# A minibinder for a bacterial nucleotidyltransferase domain protein

The target is a bacterial polymerase beta nucleotidyltransferase domain-containing protein.

Target sequence: MSKRDIRVLLNDILLAHAKVIITEEVERAGYRVRRILLFGSRARGEARPDSDWDLFVVVDREASFHEREDLASRICWRLAQEGIFADVFVQSEKTVEERKTDTGRLTYYALKEGVPI

Starting binder sequence: KSYKLRKYLAFRKLRRHQFKVIRLGSKAGFSLKEAKDYLKKNFDSIASKLKEEFGISISFEEFEKELEELFEHYKKNHPDFYPKIERNEYKNQ

Predicted complex (target, then binder):
């Protein structure tokens, strides 16, 4: 097994672990996960070894800005405990639909670049 | 990306970087004061990286504001607790 193959496997293991943590925290908060997208430099294949993991989490129900940031903070906290340094953005499915064509919004770029995990 | 979005992302990245330095410094036995001094000493390098990645110029004043908020957070919370981003200018994101 080459060094490249080992790195791909470790990234897959990392993302599978992140998905479990994200799903647990989203469900604990009373929502359901619709999608989790990896975006940014890691999704574009431009990442450095020290690049963060940009994760866009789509949930089933609308939530206030404060609720979304609180959830994102808890996810980031748990991920950091596992050595995963991620920037987590939480948005409802309804807002994603409303913003999907708006180039002034993160949603547009997360959908354009995003790779489901 | 629009300027507003790039600025939002740049400030989130700044907050994360400052947090990493404080947390890693604490684990290595450095005080919050030492971590603060290190971050201020490295402002130019940090700002240069944000400019490169996002096209956003961060002033030392803006950098210090973020850093002060982190220190206020750590007066109230355990150093391992990740701070929320609750700025009004970001409510529309």
């Amino acid at each position: 097994m080459s060094k490249r193959d080992i790195r791909v496997l470790l990234n897959d293991i990392l993302l599978a672990h992140a998905k479990v943590i994200i799903t647990e925290e989203v469900e604990r908060a009373g929502y359901r996960v619709r999608r989790i997208l990896l975006f940014g430099s890691r999704a574009r294949g431009e990442a450095r070894p020290d690049s963060d993991w940009d994760l866009f989490v789509v949930v089933d129900r609308e939530a206030s800005f404060h609720e979304r940031e609180d959830l994102a903070s808890r996810i980031c906290w748990r991920l950091a405990q596992e050595g995963i340094f991620a920037d987590v953005f939480v948005q409802s499915e309804k807002t994603v639909e409303e913003r999907k064509t708006d180039t002034g919004r993160l949603t547009y770029y997360a959908l354009k670049e995003g790779v489901p995990i | 990306k629009s300027y507003k979005l790039r600025k939002y992302l740049a400030f989130r990245k700044l907050r994360r970087h400052q947090f990493k330095v404080i947390r890693l410094g604490s684990k290595a036995g450095f005080s919050l004061k030492e971590a603060k001094d290190y971050l201020k000493k490295n402002f130019d390098s940090i700002a240069s990286k944000l400019k490169e990645e996002f096209g956003i110029s961060i002033s030392f004043e803006e950098f210090e504001k973020e850093l002060e908020e982190l220190f206020e957070h750590y007066k109230k919370n355990h150093p391992d607790f990740y701070p929320k981003i609750e700025r009004n200018e970001y409510k529309n994101q």

Every structure and outcome here is computed, so statements about binding reflect prediction rather than measurement.

## Along the binder's first helix

What does K13G, in the binder's first helix, do to the starting design? The mutant ranks worse, and the start remains the baseline, the best design so far. Neither version can be placed reliably on the target, so contacts offer no explanation. Glycine generally favors helices less than lysine does, which may account for the decline.

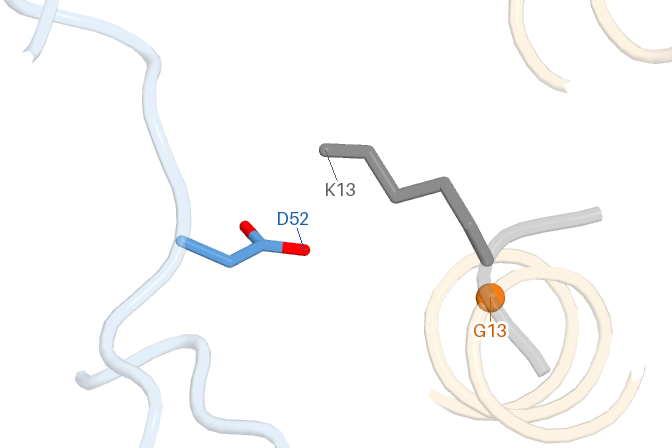
K13G with target Asp52, showing the old side chain in gray, the new one in orange and the target in blue. Each close-up shows one of several predicted models, with close polar atoms joined by dashes; the text follows the consensus of the predictions, so the two can differ.

How does R16L, about a turn further along, compare? It is predicted to be strongly beneficial and becomes the baseline. With Arg16 the binder has no well-defined position, whereas Leu16 rests against the target's Asp52, Ala86 and Asp87. Two aspartates might seem to invite arginine, but the result suggests that a compact nonpolar side chain fits here better than a long charged one.

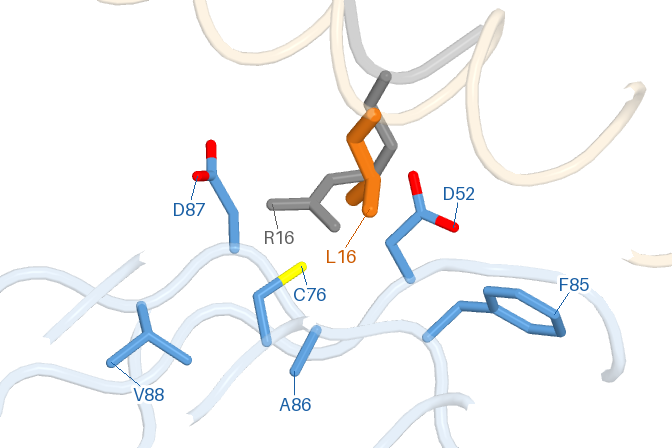
R16L among target Asp52, Cys76 and Phe85 through Val88.

What happens with L5Y, near the start of the same helix? The modelled interaction gets much weaker, so Leu5 stays. That leucine nestles against the target's Arg105, Leu106 and Tyr109, and with tyrosine the binder's placement becomes uncertain. The larger, rigid ring probably fits this patch poorly.

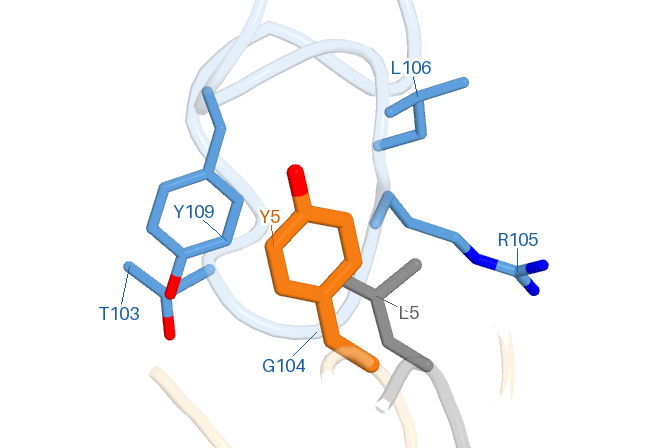
L5Y beside target Thr103 through Leu106 and Tyr109.

How does the binder respond to R12N? This mutant is expected to be a far weaker binder and is set aside. Binder Arg12 forms salt bridges with the target's Glu69 and Asp87, hydrogen bonds to the backbone of its Val88, and lies against its Asp87 and Phe89. With asparagine, no dependable arrangement emerges. A short, neutral amide presumably lacks both the reach and the charge to join those acidic groups.

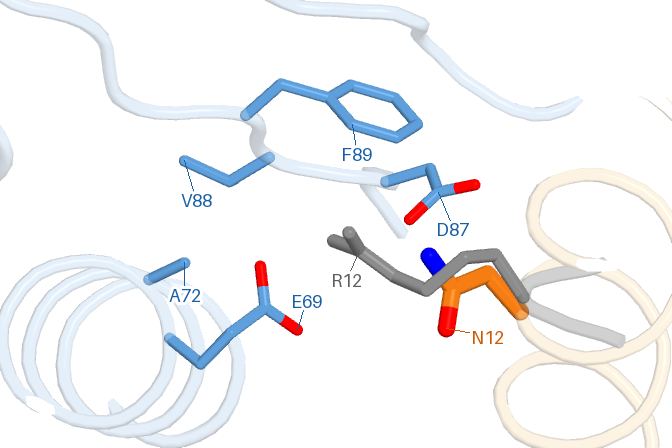
R12N laid onto the earlier design's pose, with target Glu69, Ala72, Asp87, Val88 and Phe89.

What follows from L16P? It is predicted to be highly deleterious, and Leu16 is retained. Leucine meets the target's Asp52, Ala86 and Asp87, while the proline mutant cannot be positioned with any certainty. Proline lacks the backbone amide hydrogen that a helix uses for hydrogen bonding, so it likely distorts this stretch.

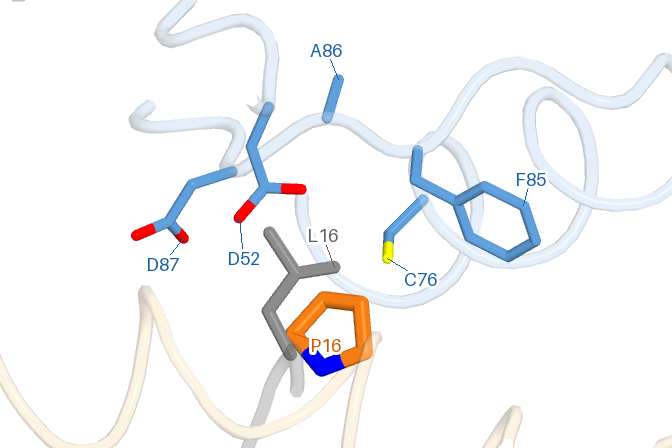
L16P superimposed on the earlier design's pose, with target Asp52, Cys76 and Phe85 through Asp87.

Further down the helix, what is the effect of L24D? The mutant ranks far worse, leaving the baseline unchanged. Binder Leu24 leans on the target's Phe85, which aspartate only grazes, and binder Arg12 also loses its packing against target Asp87. A short, charged side chain is probably a poor partner for the nonpolar ring.

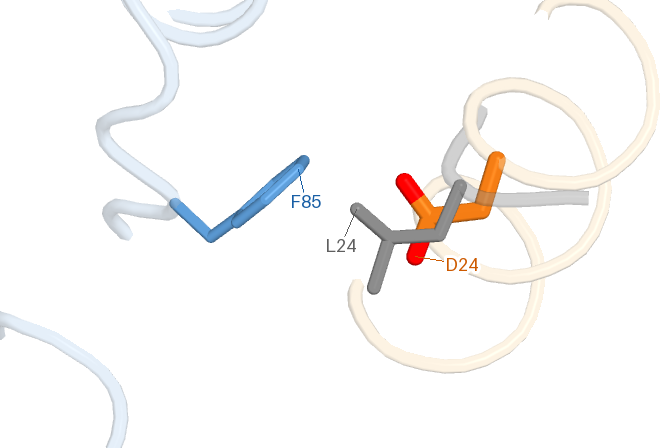
L24D next to target Phe85.

## The first helix, the amino terminus and the region facing Trp77

How does K1M/Y74L/P83N fare? It ranks far better, and all three mutations enter the baseline. At the binder's amino terminus, Met1 lies against target Tyr109, as lysine does. In the third helix, Leu74 only brushes the target's Trp77, which Tyr74 contacts more fully. Position 83, in the fourth helix, has no lasting target contact with either residue, and binder Arg12 loses its packing on target Asp87 while keeping the salt bridge. These contacts do not explain the gain, and no single mutation can take the credit.

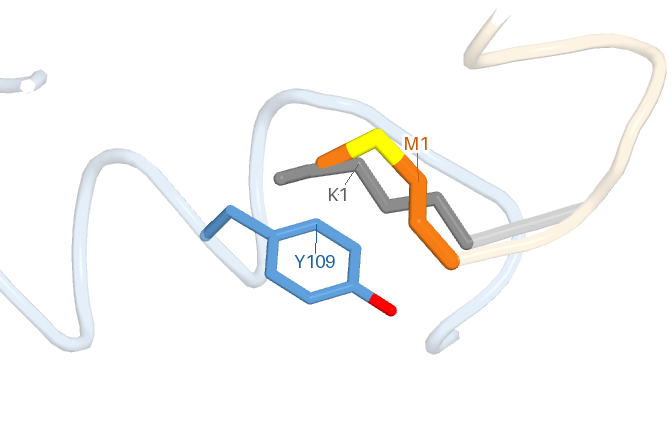
K1M beside target Tyr109.

What comes of L5I/H78M/F81T? The combination is expected to hurt considerably and is dropped. Binder Ile5 keeps leucine's partners and adds target Gly104, while Met78, in a loop, keeps target Trp77 and adds Gln81. In the binder's fourth helix, Thr81 gives up phenylalanine's contact with target Trp77 and scarcely reaches target Gln81.

Elsewhere, binder Tyr8 and Arg23 gain hydrogen bonds to target Glu69 and the Gln81 backbone, respectively, and binder Leu70 meets target Trp77. Binder Phe19, however, loses the target's Cys76 and Phe85. Lost aromatic packing may outweigh the additions, though the three mutations cannot be judged separately.

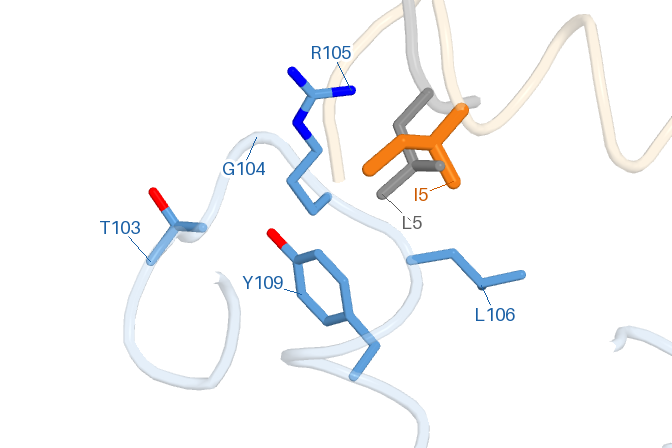
L5I with target Thr103 through Leu106 and Tyr109.

Where does R12V/L24S/H78M rank? Far below the baseline, so none of it carries forward. The mutant has no reliable placement to compare with the baseline, where Arg12 pairs with target Glu69 and Asp87, Leu24 meets target Phe85, and His78 meets target Trp77. Valine cannot form salt bridges and serine offers little nonpolar surface. Both are plausible causes given the earlier single mutants at those positions, but neither is isolated here.

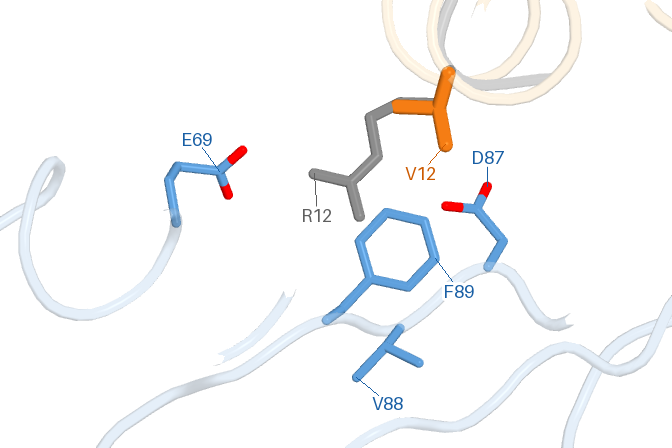
R12V laid onto the earlier design's pose, with target Glu69, Asp87, Val88 and Phe89.

## Around the target's Phe85, Asp52 and Asp54

What does K20L do in the first helix? The modelled interaction becomes much weaker, and Lys20 stays. Both side chains contact the target's Phe85, but in the mutant the neighboring binder Phe19 loses that ring. Binder Lys13 gains packing on target Asp52, and binder Leu74 on target Trp77. The cost may come from disturbing Phe19 or from removing a positive charge near an acidic target loop.

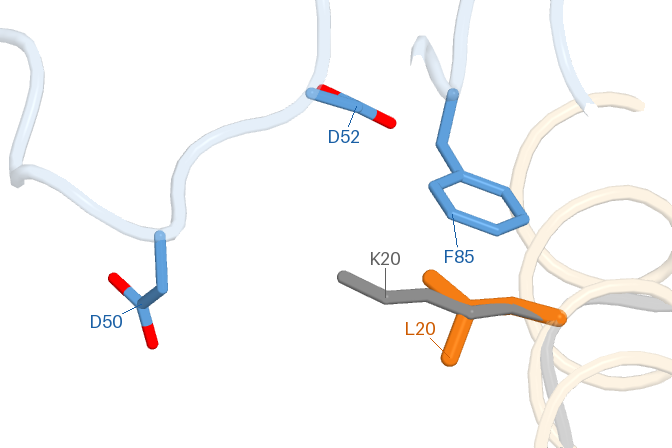
K20L with target Asp50, Asp52 and Phe85.

What is the effect of E53R, a charge reversal in the binder's second helix? It is predicted to be neutral and is not adopted. Glu53 has no persistent contact with the target, and arginine only skims the target's Asp54. The charges are complementary, but the encounter seems too marginal to matter.

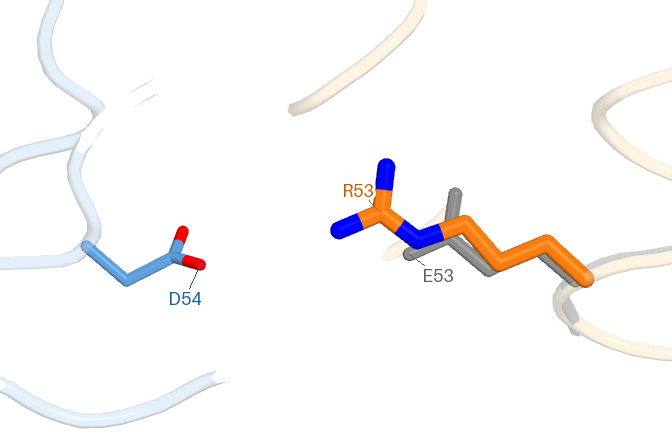
E53R with target Asp54.

Back in the first helix, how does R23F compare? The mutant is expected to be a stronger binder and becomes the baseline. Binder Arg23 lies against the target's Gln81 and Phe85, and phenylalanine keeps both while also reaching target Ala80. Arginine makes no salt bridge here, so an aromatic ring plausibly covers this largely nonpolar surface better at little cost.

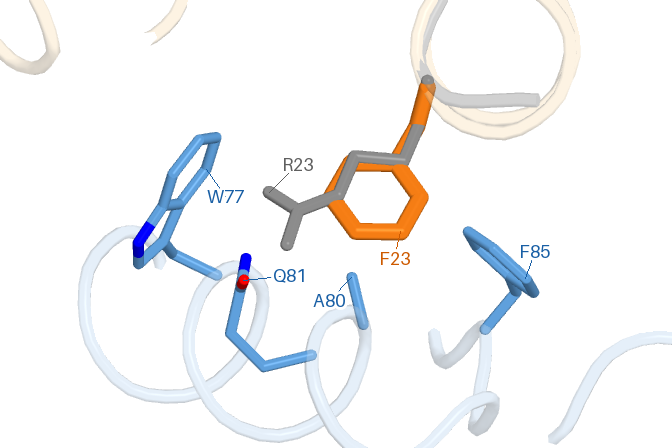
R23F among target Trp77, Ala80, Gln81 and Phe85.

What happens when K13R/L16Y/F81N is added? The set is predicted to be strongly deleterious, and the baseline stands. Binder Lys13 has a salt bridge to target Asp54, whereas Arg13 makes only glancing contact with target Asp54 and Asp87. Binder Tyr16 keeps leucine's partners, adds target Cys76 and hydrogen bonds to the backbone of target Ala86. Binder Asn81 stays against target Trp77 and adds a hydrogen bond to it.

Meanwhile, binder His78 gains contacts with target Ser73 and Arg74, and binder Phe19 loses target Phe85. That loss and the missing salt bridge may matter more than the new contacts, but the blame cannot be assigned to one mutation.

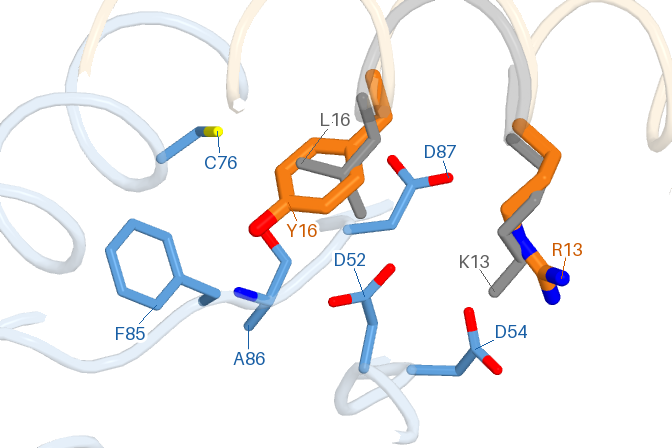
L16Y and K13R with target Asp52, Asp54, Cys76 and Phe85 through Asp87.

How does K20R/A28K/F30Y perform? It ranks about level with the baseline and is not carried forward. Binder Arg20 preserves lysine's salt bridge to target Asp52 and its packing on Phe85, and adds a hydrogen bond to the target's Asp50 backbone. Binder positions 28 and 30 make no consistent target contact before or after. Taken with K20L, this suggests that either long, positive side chain suits position 20.

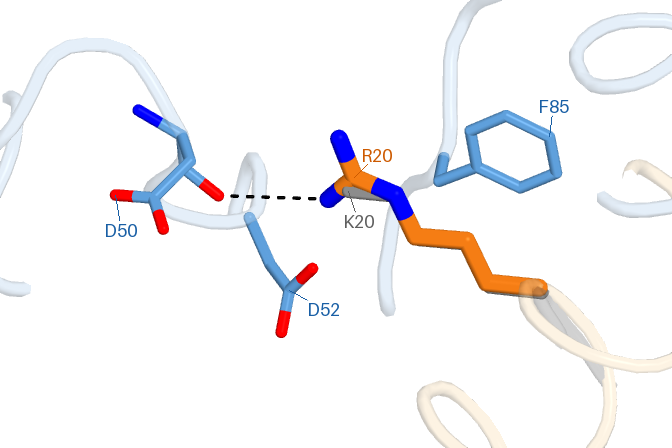
K20R with target Asp50, Asp52 and Phe85.

## The binder's Phe19 and second helix

What does F19M change? The modelled interaction gets weaker, so Phe19 remains. Its ring spans the target's Cys76, Trp77, Ala80 and Phe85, of which methionine keeps only Cys76. Binder Leu74 gains packing on target Trp77 and binder His78 a hydrogen bond to it, apparently without making up the difference. Hydrophobicity alone seems insufficient without the ring's breadth.

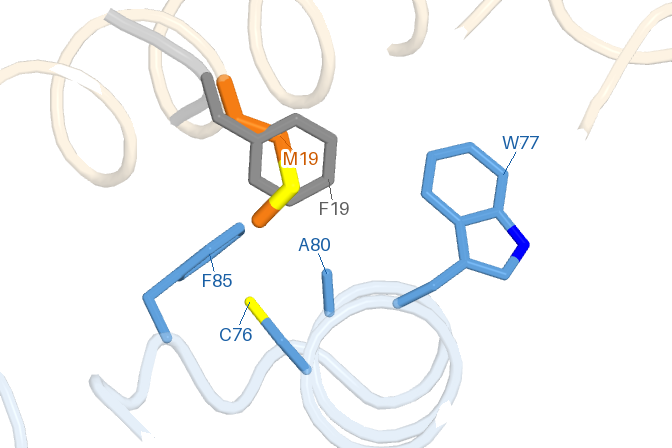
F19M among target Cys76, Trp77, Ala80 and Phe85.

And what of F19K? It too is expected to hurt, and is not kept. Lysine likewise retains only the target's Cys76. Because a nonpolar chain and a charged one lose the same contacts, the missing ring is a likelier shared explanation than charge.

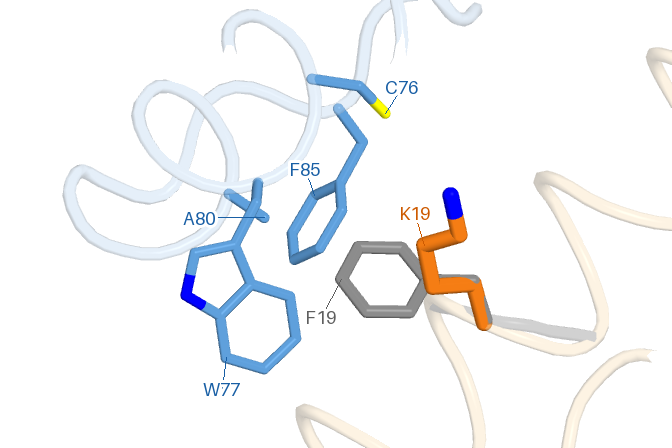
F19K among target Cys76, Trp77, Ala80 and Phe85.

How does A47V, in the binder's second helix, affect the design? The modelled interaction is essentially unchanged, and Ala47 stays. Neither residue is in steady contact with the target, and the binder appears to tolerate the extra bulk.

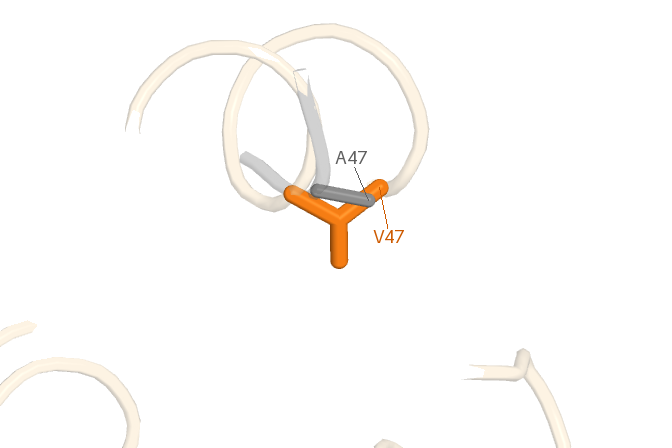
A47V, with no target residue close enough to be drawn.

## The interface as a whole

The best design overall carries K1M/R16L/R23F/Y74L/P83N. It ranks far better than the start and has a confidently predicted interface.

Final binder sequence: MSYKLRKYLAFRKLRLHQFKVIFLGSKAGFSLKEAKDYLKKNFDSIASKLKEEFGISISFEEFEKELEELFEHLKKNHPDFYNKIERNEYKNQ

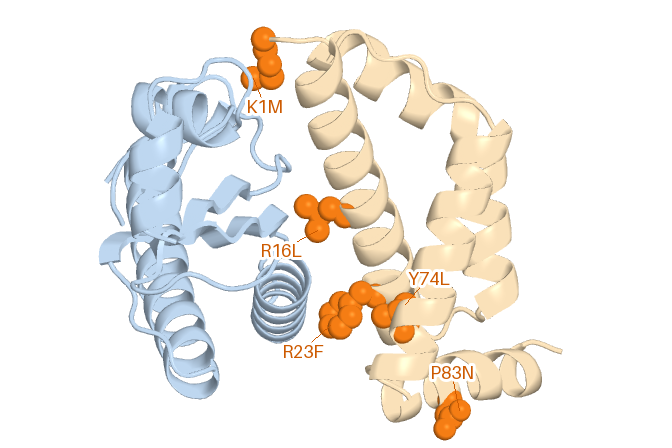
The final complex, with the target in pale blue, the binder in pale orange and side chains that differ from the start as orange spheres.

The predictions favor a binder whose first helix carries most of the interface, with nonpolar side chains of suitable shape. They prefer leucine at position 5 against the target's Arg105, Leu106 and Tyr109, at 16 against its Asp52 and Phe85 through Asp87, and at 24 against its Phe85. Phenylalanines at binder positions 19 and 23 together cover the target's Cys76, Trp77, Ala80, Gln81 and Phe85.

They also favor positive charge where it pairs with an acid: arginine at binder position 12 for target Glu69 and Asp87, lysine at 13 for target Asp54, and lysine or arginine at 20 for target Asp52. Around this core, binder Met1 meets target Tyr109, binder Tyr8 and Leu9 meet target Phe89, binder His73 hydrogen bonds to target Ser73, and binder His78 and Phe81 rest on target Trp77, although none of these positions is tested alone.

In the first helix, the predictions disfavor glycine at 13, proline or arginine at 16, tyrosine at 5, aspartate at 24, the uncharged replacements tried at 12 and 20, and flexible chains in place of the ring at 19. Added contacts do not by themselves signal a better design, particularly when they come at the expense of the contact between binder Phe19 and target Phe85.